User: The target is a P-II family nitrogen regulator from a Bacillota bacterium.

Target sequence: MGYNAVFVVLPRGTAEHVMNVAKEAGAQGGTILLARGTGAQEAKTFLGLTVDIAKEVLFVLIDEKDTERILKAIVEAGHLEKPGTGIAFVMSVDKTVGLITRDSIKPVNE

Starting minibinder: SLRLEIEVTPKQKKLVKKFQEEAKKSDDPEEVGKKYVNKALENGDPRLAAIAFVAYIQLQDDDFEVVFKDPN

Expert: All the structures and the effects of the swaps are computed predictions, not measurements.

User: What does L4P do to the binder?

Expert: Predicted affinity decreases. L4, in the binder's first strand, rests against target V9 and K55, and with proline the complex cannot be placed reliably. Proline lacks a backbone NH and may distort this strand, whose E5 pairs with the backbone of target R36. The starting design remains the parent.

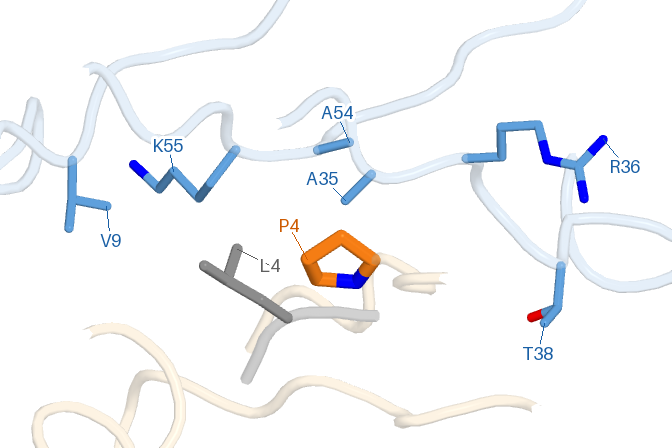
L4P near target V9 and K55, with the old side chain gray, the new one orange and target residues blue. Each close-up shows one of several predicted models, with close polar atoms joined by dashes; the discussion ignores those that don't recur across predictions.

User: What about L2I?

Expert: Predicted affinity is about the same, so the parent stays. In that same strand, leucine touches target V9, whereas isoleucine meets target I87, apparently trading one hydrophobic contact for another.

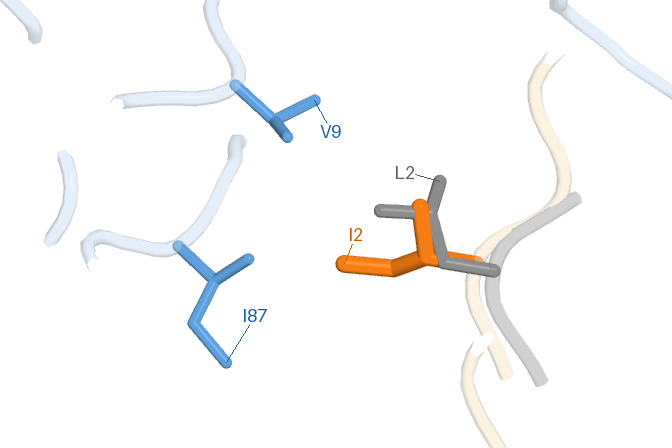
L2I with target V9 and I87, the old binder laid onto the new pose.

User: How does R47Y fare?

Expert: It is predicted to be tolerated, but is not kept. Both side chains lie against target L33 from the binder's third helix, suggesting that this contact needs no positive charge.

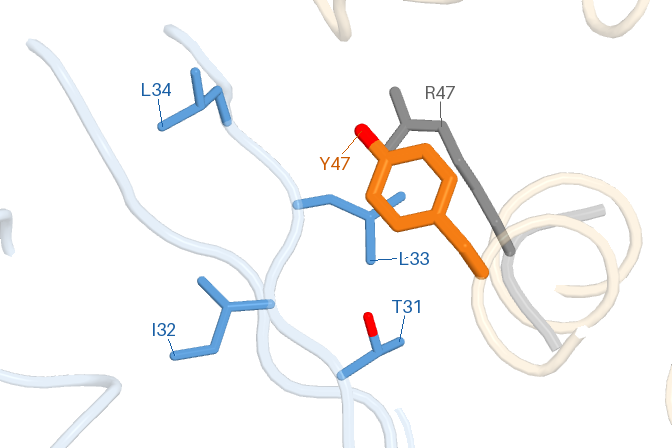
R47Y beside target T31, I32, L33 and L34.

User: And G44I?

Expert: The modelled interaction holds steady, and glycine stays. Neither residue makes a lasting target contact from this binder loop, so the added hydrophobic bulk seems to go unused.

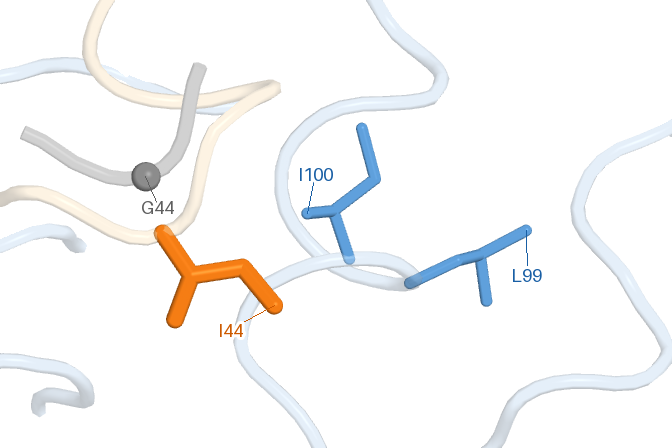
G44I with target L99 and I100.

User: What happens with L2P+L41I+F53L+F64M?

Expert: The set is predicted to impair binding and is dropped. In the parent, L41 in the second helix touches target L61, F64 in the second strand touches target F89, and F53 in the third helix covers a hydrophobic patch including target F7, F59, F89 and M91. The variant has no dependable pose. A strand proline or altered packing could be responsible, but no swap can be singled out.

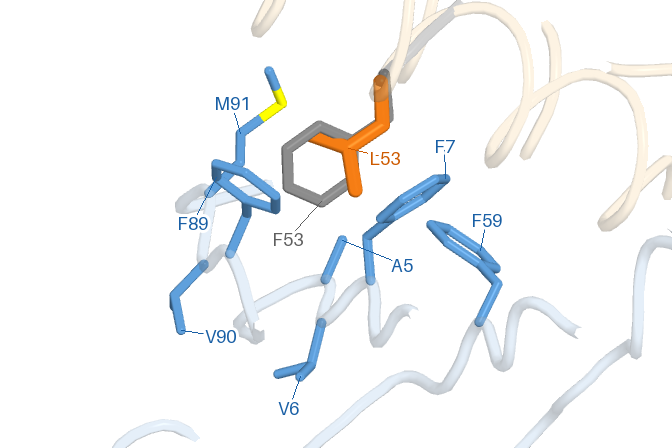
F53L among target F7, F59, F89 and M91, the variant laid onto the earlier pose.

User: Next is L2R+R3A+K34Y+P46E.

Expert: The modelled interaction gets weaker, so the parent stands. Binder K34, in the second helix, normally leans on target M91 and hydrogen-bonds to target S92, while binder R3 and P46 only graze the target. The new arrangement is too uncertain to read, though charges replacing nonpolar L2 and P46 may contribute.

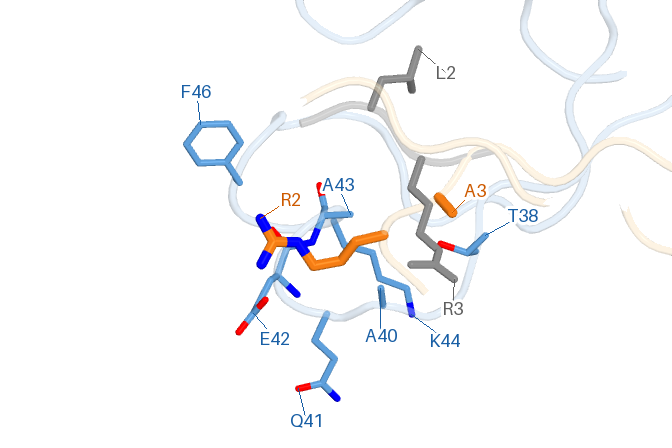
L2R+R3A near target T38, A40 and Q41, the variant laid onto the earlier pose.

User: What does N38D+L41F+A49V+F53V do?

Expert: It is predicted to destabilize the complex and is discarded, with no convincing pose. In the parent, N38 hydrogen-bonds to target D94, which an aspartate might repel. Binder A49 sits against target F59, where valine could crowd, while F53V shrinks a central side chain and L41F enlarges another. Any of these could matter.

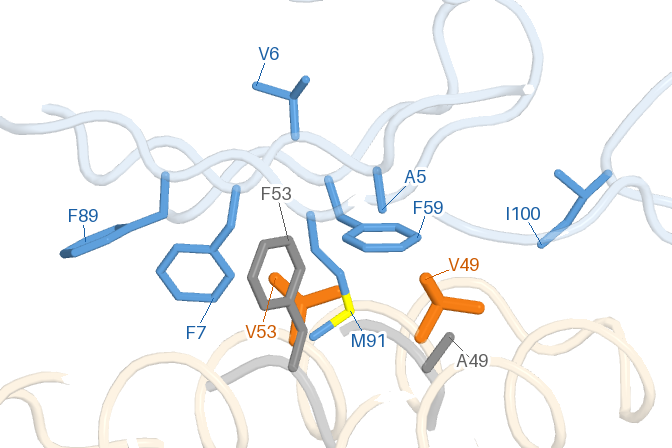
F53V+A49V near target F7, F59, F89 and M91, the variant laid onto the earlier pose.

User: How about K34R+L41I+E42D+R47V?

Expert: Predicted affinity hardly moves, and none is kept. R34 retains the contacts with target M91 and S92 and adds a hydrogen bond to the S92 backbone. I41 reaches target V93 as well as L61, V47 adds target T31, and D42 stays peripheral. Binder K69 also comes near target R36, and those like charges may offset any gain.

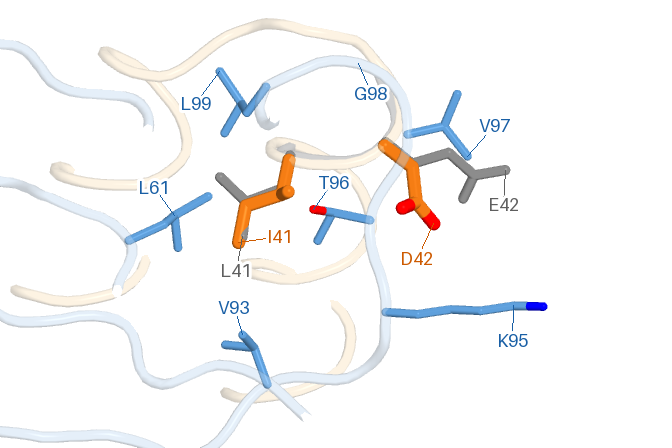
L41I+E42D near target L61, V93 and V97.

User: What if the swap is K34E?

Expert: Predicted affinity is similar, and the parent is retained. The pose differs, however. Instead of meeting target M91 and S92, E34 touches target F46 and hydrogen-bonds to the backbone of target L47. This therefore does not show that glutamate suits the original site.

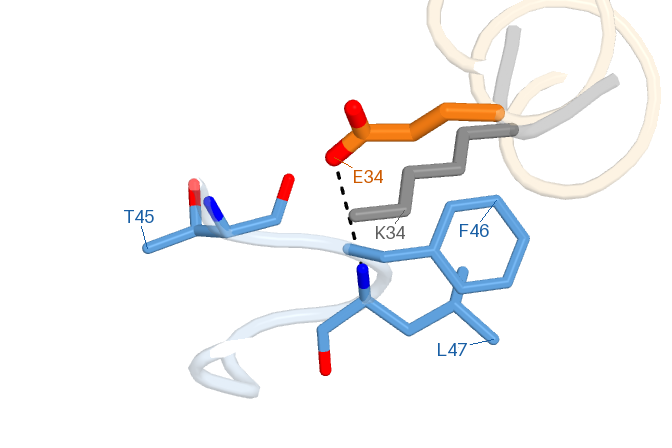
K34E with target T45, F46 and L47, the old binder laid onto the new pose.

User: And E42Q+G44S+P46R+F64Y?

Expert: These are predicted to be tolerated, without displacing the parent. Q42 and S44 only skim the target's loop, R46 settles against target G29, and Y64 keeps the target F89 contact while adding I87. Extra contacts evidently need not bring a net benefit.

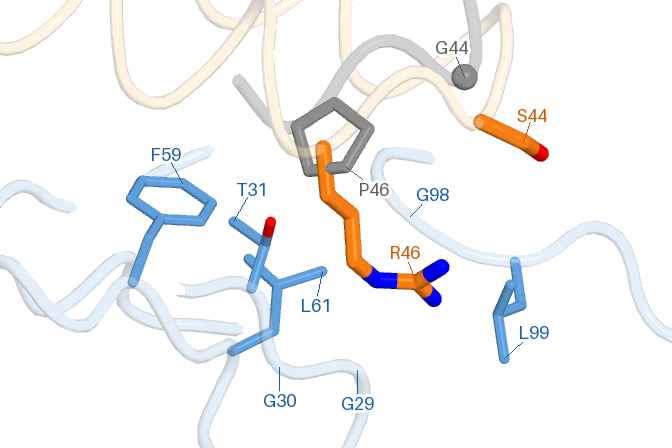
P46R+G44S near target G29, T31 and G98.

User: What comes of L2F+K11R+E42Q+P46L?

Expert: Predicted affinity increases, and this becomes the parent. F2 shifts from target V9 to G39, G86 and I87. In the third helix, L46 lies on target G30 and T31, where proline only brushed the surface. R11, in the first helix, has no consistent contact, and Q42 remains marginal. Larger hydrophobic side chains covering exposed glycines are a plausible explanation, but neither is isolated.

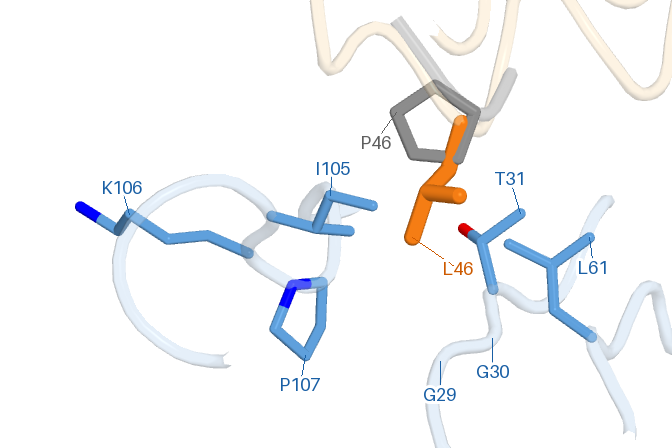
P46L beside target G29, G30 and T31.

User: What does N43S+A50L do to this parent?

Expert: The pair is predicted to be damaging and is set aside. Binder N43 scarcely reaches target L99, whereas A50, in the third helix, sits against target F59. The variant cannot be positioned with confidence. Leucine may be too large there, although an effect of N43S cannot be excluded.

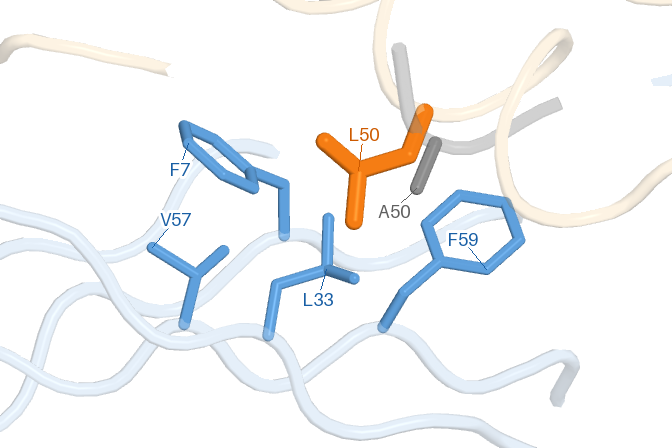
A50L among target F7, L33, V57 and F59.

User: How does F53M turn out?

Expert: It is predicted to stabilize the complex and is carried forward. Methionine keeps the contacts with target A5, F7, F59, F89, V90 and M91, giving up V6. Elsewhere, binder L4 gains target F7 and binder L41 gains target F59, while a salt bridge between binder R3 and target D52 disappears. A flexible, unbranched hydrophobic chain may let the surfaces settle together better than a rigid ring does.

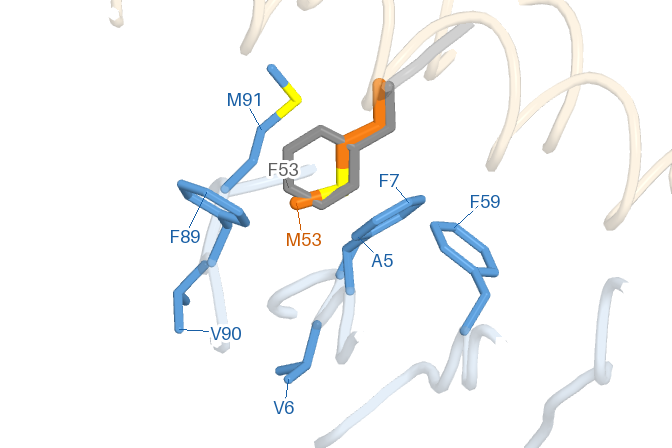
F53M among target A5, F7, F59, F89 and M91.

User: Then L41I+D61N?

Expert: The modelled interaction gets stronger, giving a new parent. I41 keeps target L61, V93 and V97 but leaves F59, and binder R47 gains target T31. N61, in a binder loop, just grazes target F89, as aspartate did. The contacts do not clearly explain the gain, and since L41I also appeared in neutral and unfavorable sets, the credit belongs to the pair.

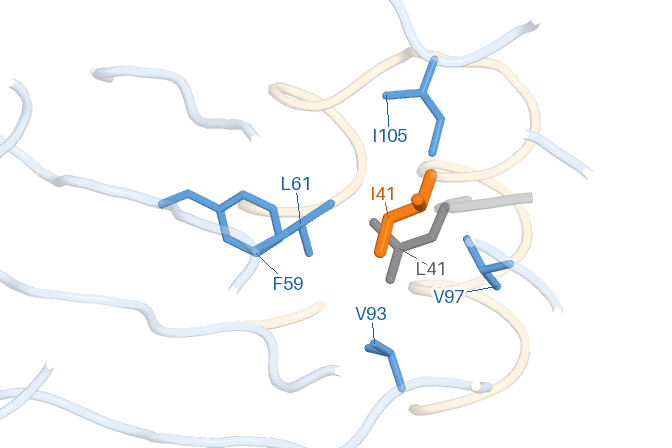
L41I with target F59, L61, V93 and V97.

User: What about V54A?

Expert: It is predicted to improve binding and joins the parent. Both residues touch target F7 from the third helix, so the contacts alone give no reason. Alanine favors helices more than valine does, and may also leave the target's ring more room.

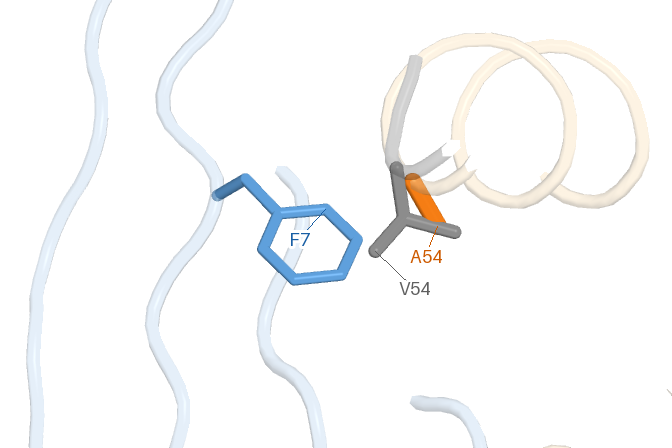
V54A beside target F7.

User: Does Q12E change anything?

Expert: Predicted affinity is essentially level, so glutamine stays. Neither residue engages the target from the first helix. Binder R47 loses its contact with target T31 and its hydrogen bond to the target I32 backbone, at no evident cost.

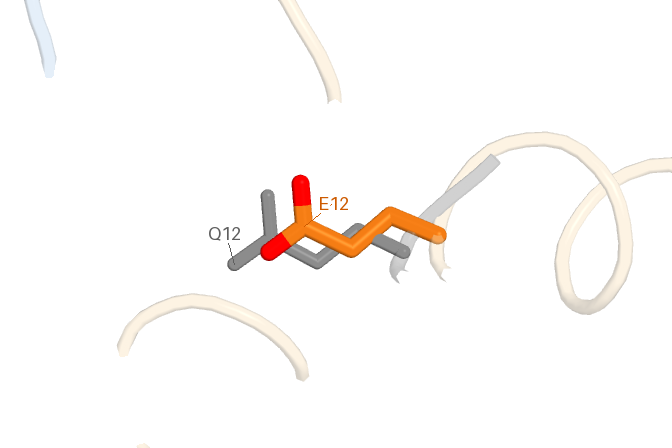
Q12E, with no target residue close enough to be drawn.

User: And N38S?

Expert: The swap is predicted to be tolerated but is not adopted. Serine keeps the hydrogen bond from the second helix to the backbone of target D94, losing the one to its side chain and the contact with target V93. Binder L46 also leaves target G29. The backbone bond may be enough here.

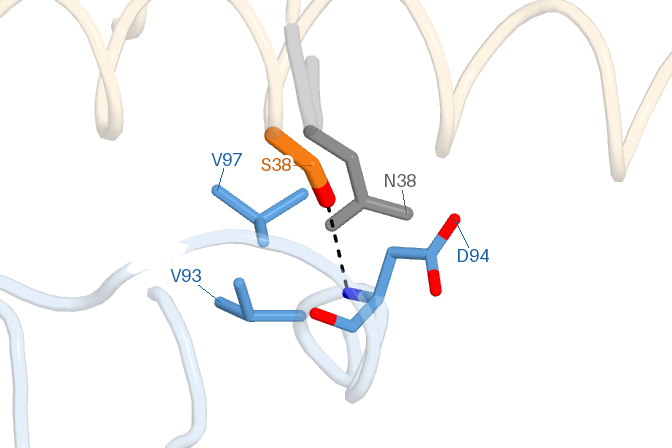
N38S near target V93, D94 and V97.

User: What happens with N38Q+M53K?

Expert: Predicted affinity decreases sharply, and the parent is kept. Q38 still touches target V93 and D94 but forms neither hydrogen bond. K53 hydrogen-bonds to the backbone of target A5 and F89, yet puts a charge among target F7, F59, F89 and M91. Burying that charge is probably costly, though the lost bonds at position 38 may share the blame.

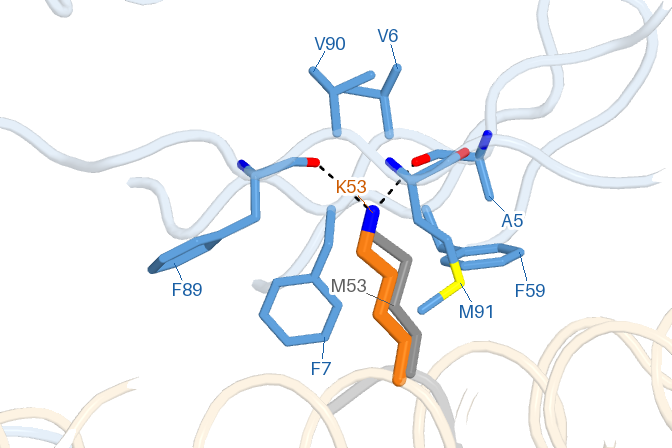
M53K among target A5, F7, F59, F89 and M91.

User: Which design is best overall?

Expert: The parent that emerged from the V54A trial, carrying L2F+K11R+L41I+E42Q+P46L+F53M+V54A+D61N. Its predicted binding is far stronger than the starting design's, and its interface is modelled with confidence.

Its sequence: SFRLEIEVTPRQKKLVKKFQEEAKKSDDPEEVGKKYVNKAIQNGDLRLAAIAMAAYIQLQNDDFEVVFKDPN

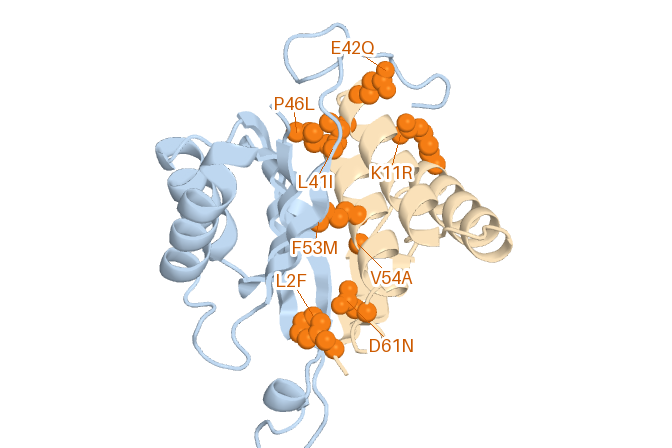
The whole final complex, target pale blue and binder pale orange, with side chains that differ from the start as orange spheres.

User: What does this target want from a binder?

Expert: The predictions favor hydrophobic cover for the target's strands around F7, F59, F89 and M91. Binder position 53 is central, with methionine preferred to phenylalanine. Alanine beats valine at 54, and the best design keeps alanines at 49 and 50. Around them, binder V37 and Y56 meet target M91, I57 and F64 meet target F89, I41 meets target L61 and V93, and L46 covers target G29 to T31.

At one edge, the predictions favor an intact first strand, with F2 and L4 on target V9 and the backbones of R3 and E5 paired with target T38 and R36. At the other, asparagine or serine at binder 38 can hydrogen-bond to the target D94 backbone. Binder positions 12, 44 and 47 accept the alternatives tried.

The predictions argue against proline at binder position 4. From combined swaps, and so less certainly, they also discourage a charge or a shorter branched residue at 53, extra bulk at 49 or 50, and an acidic residue facing target D94.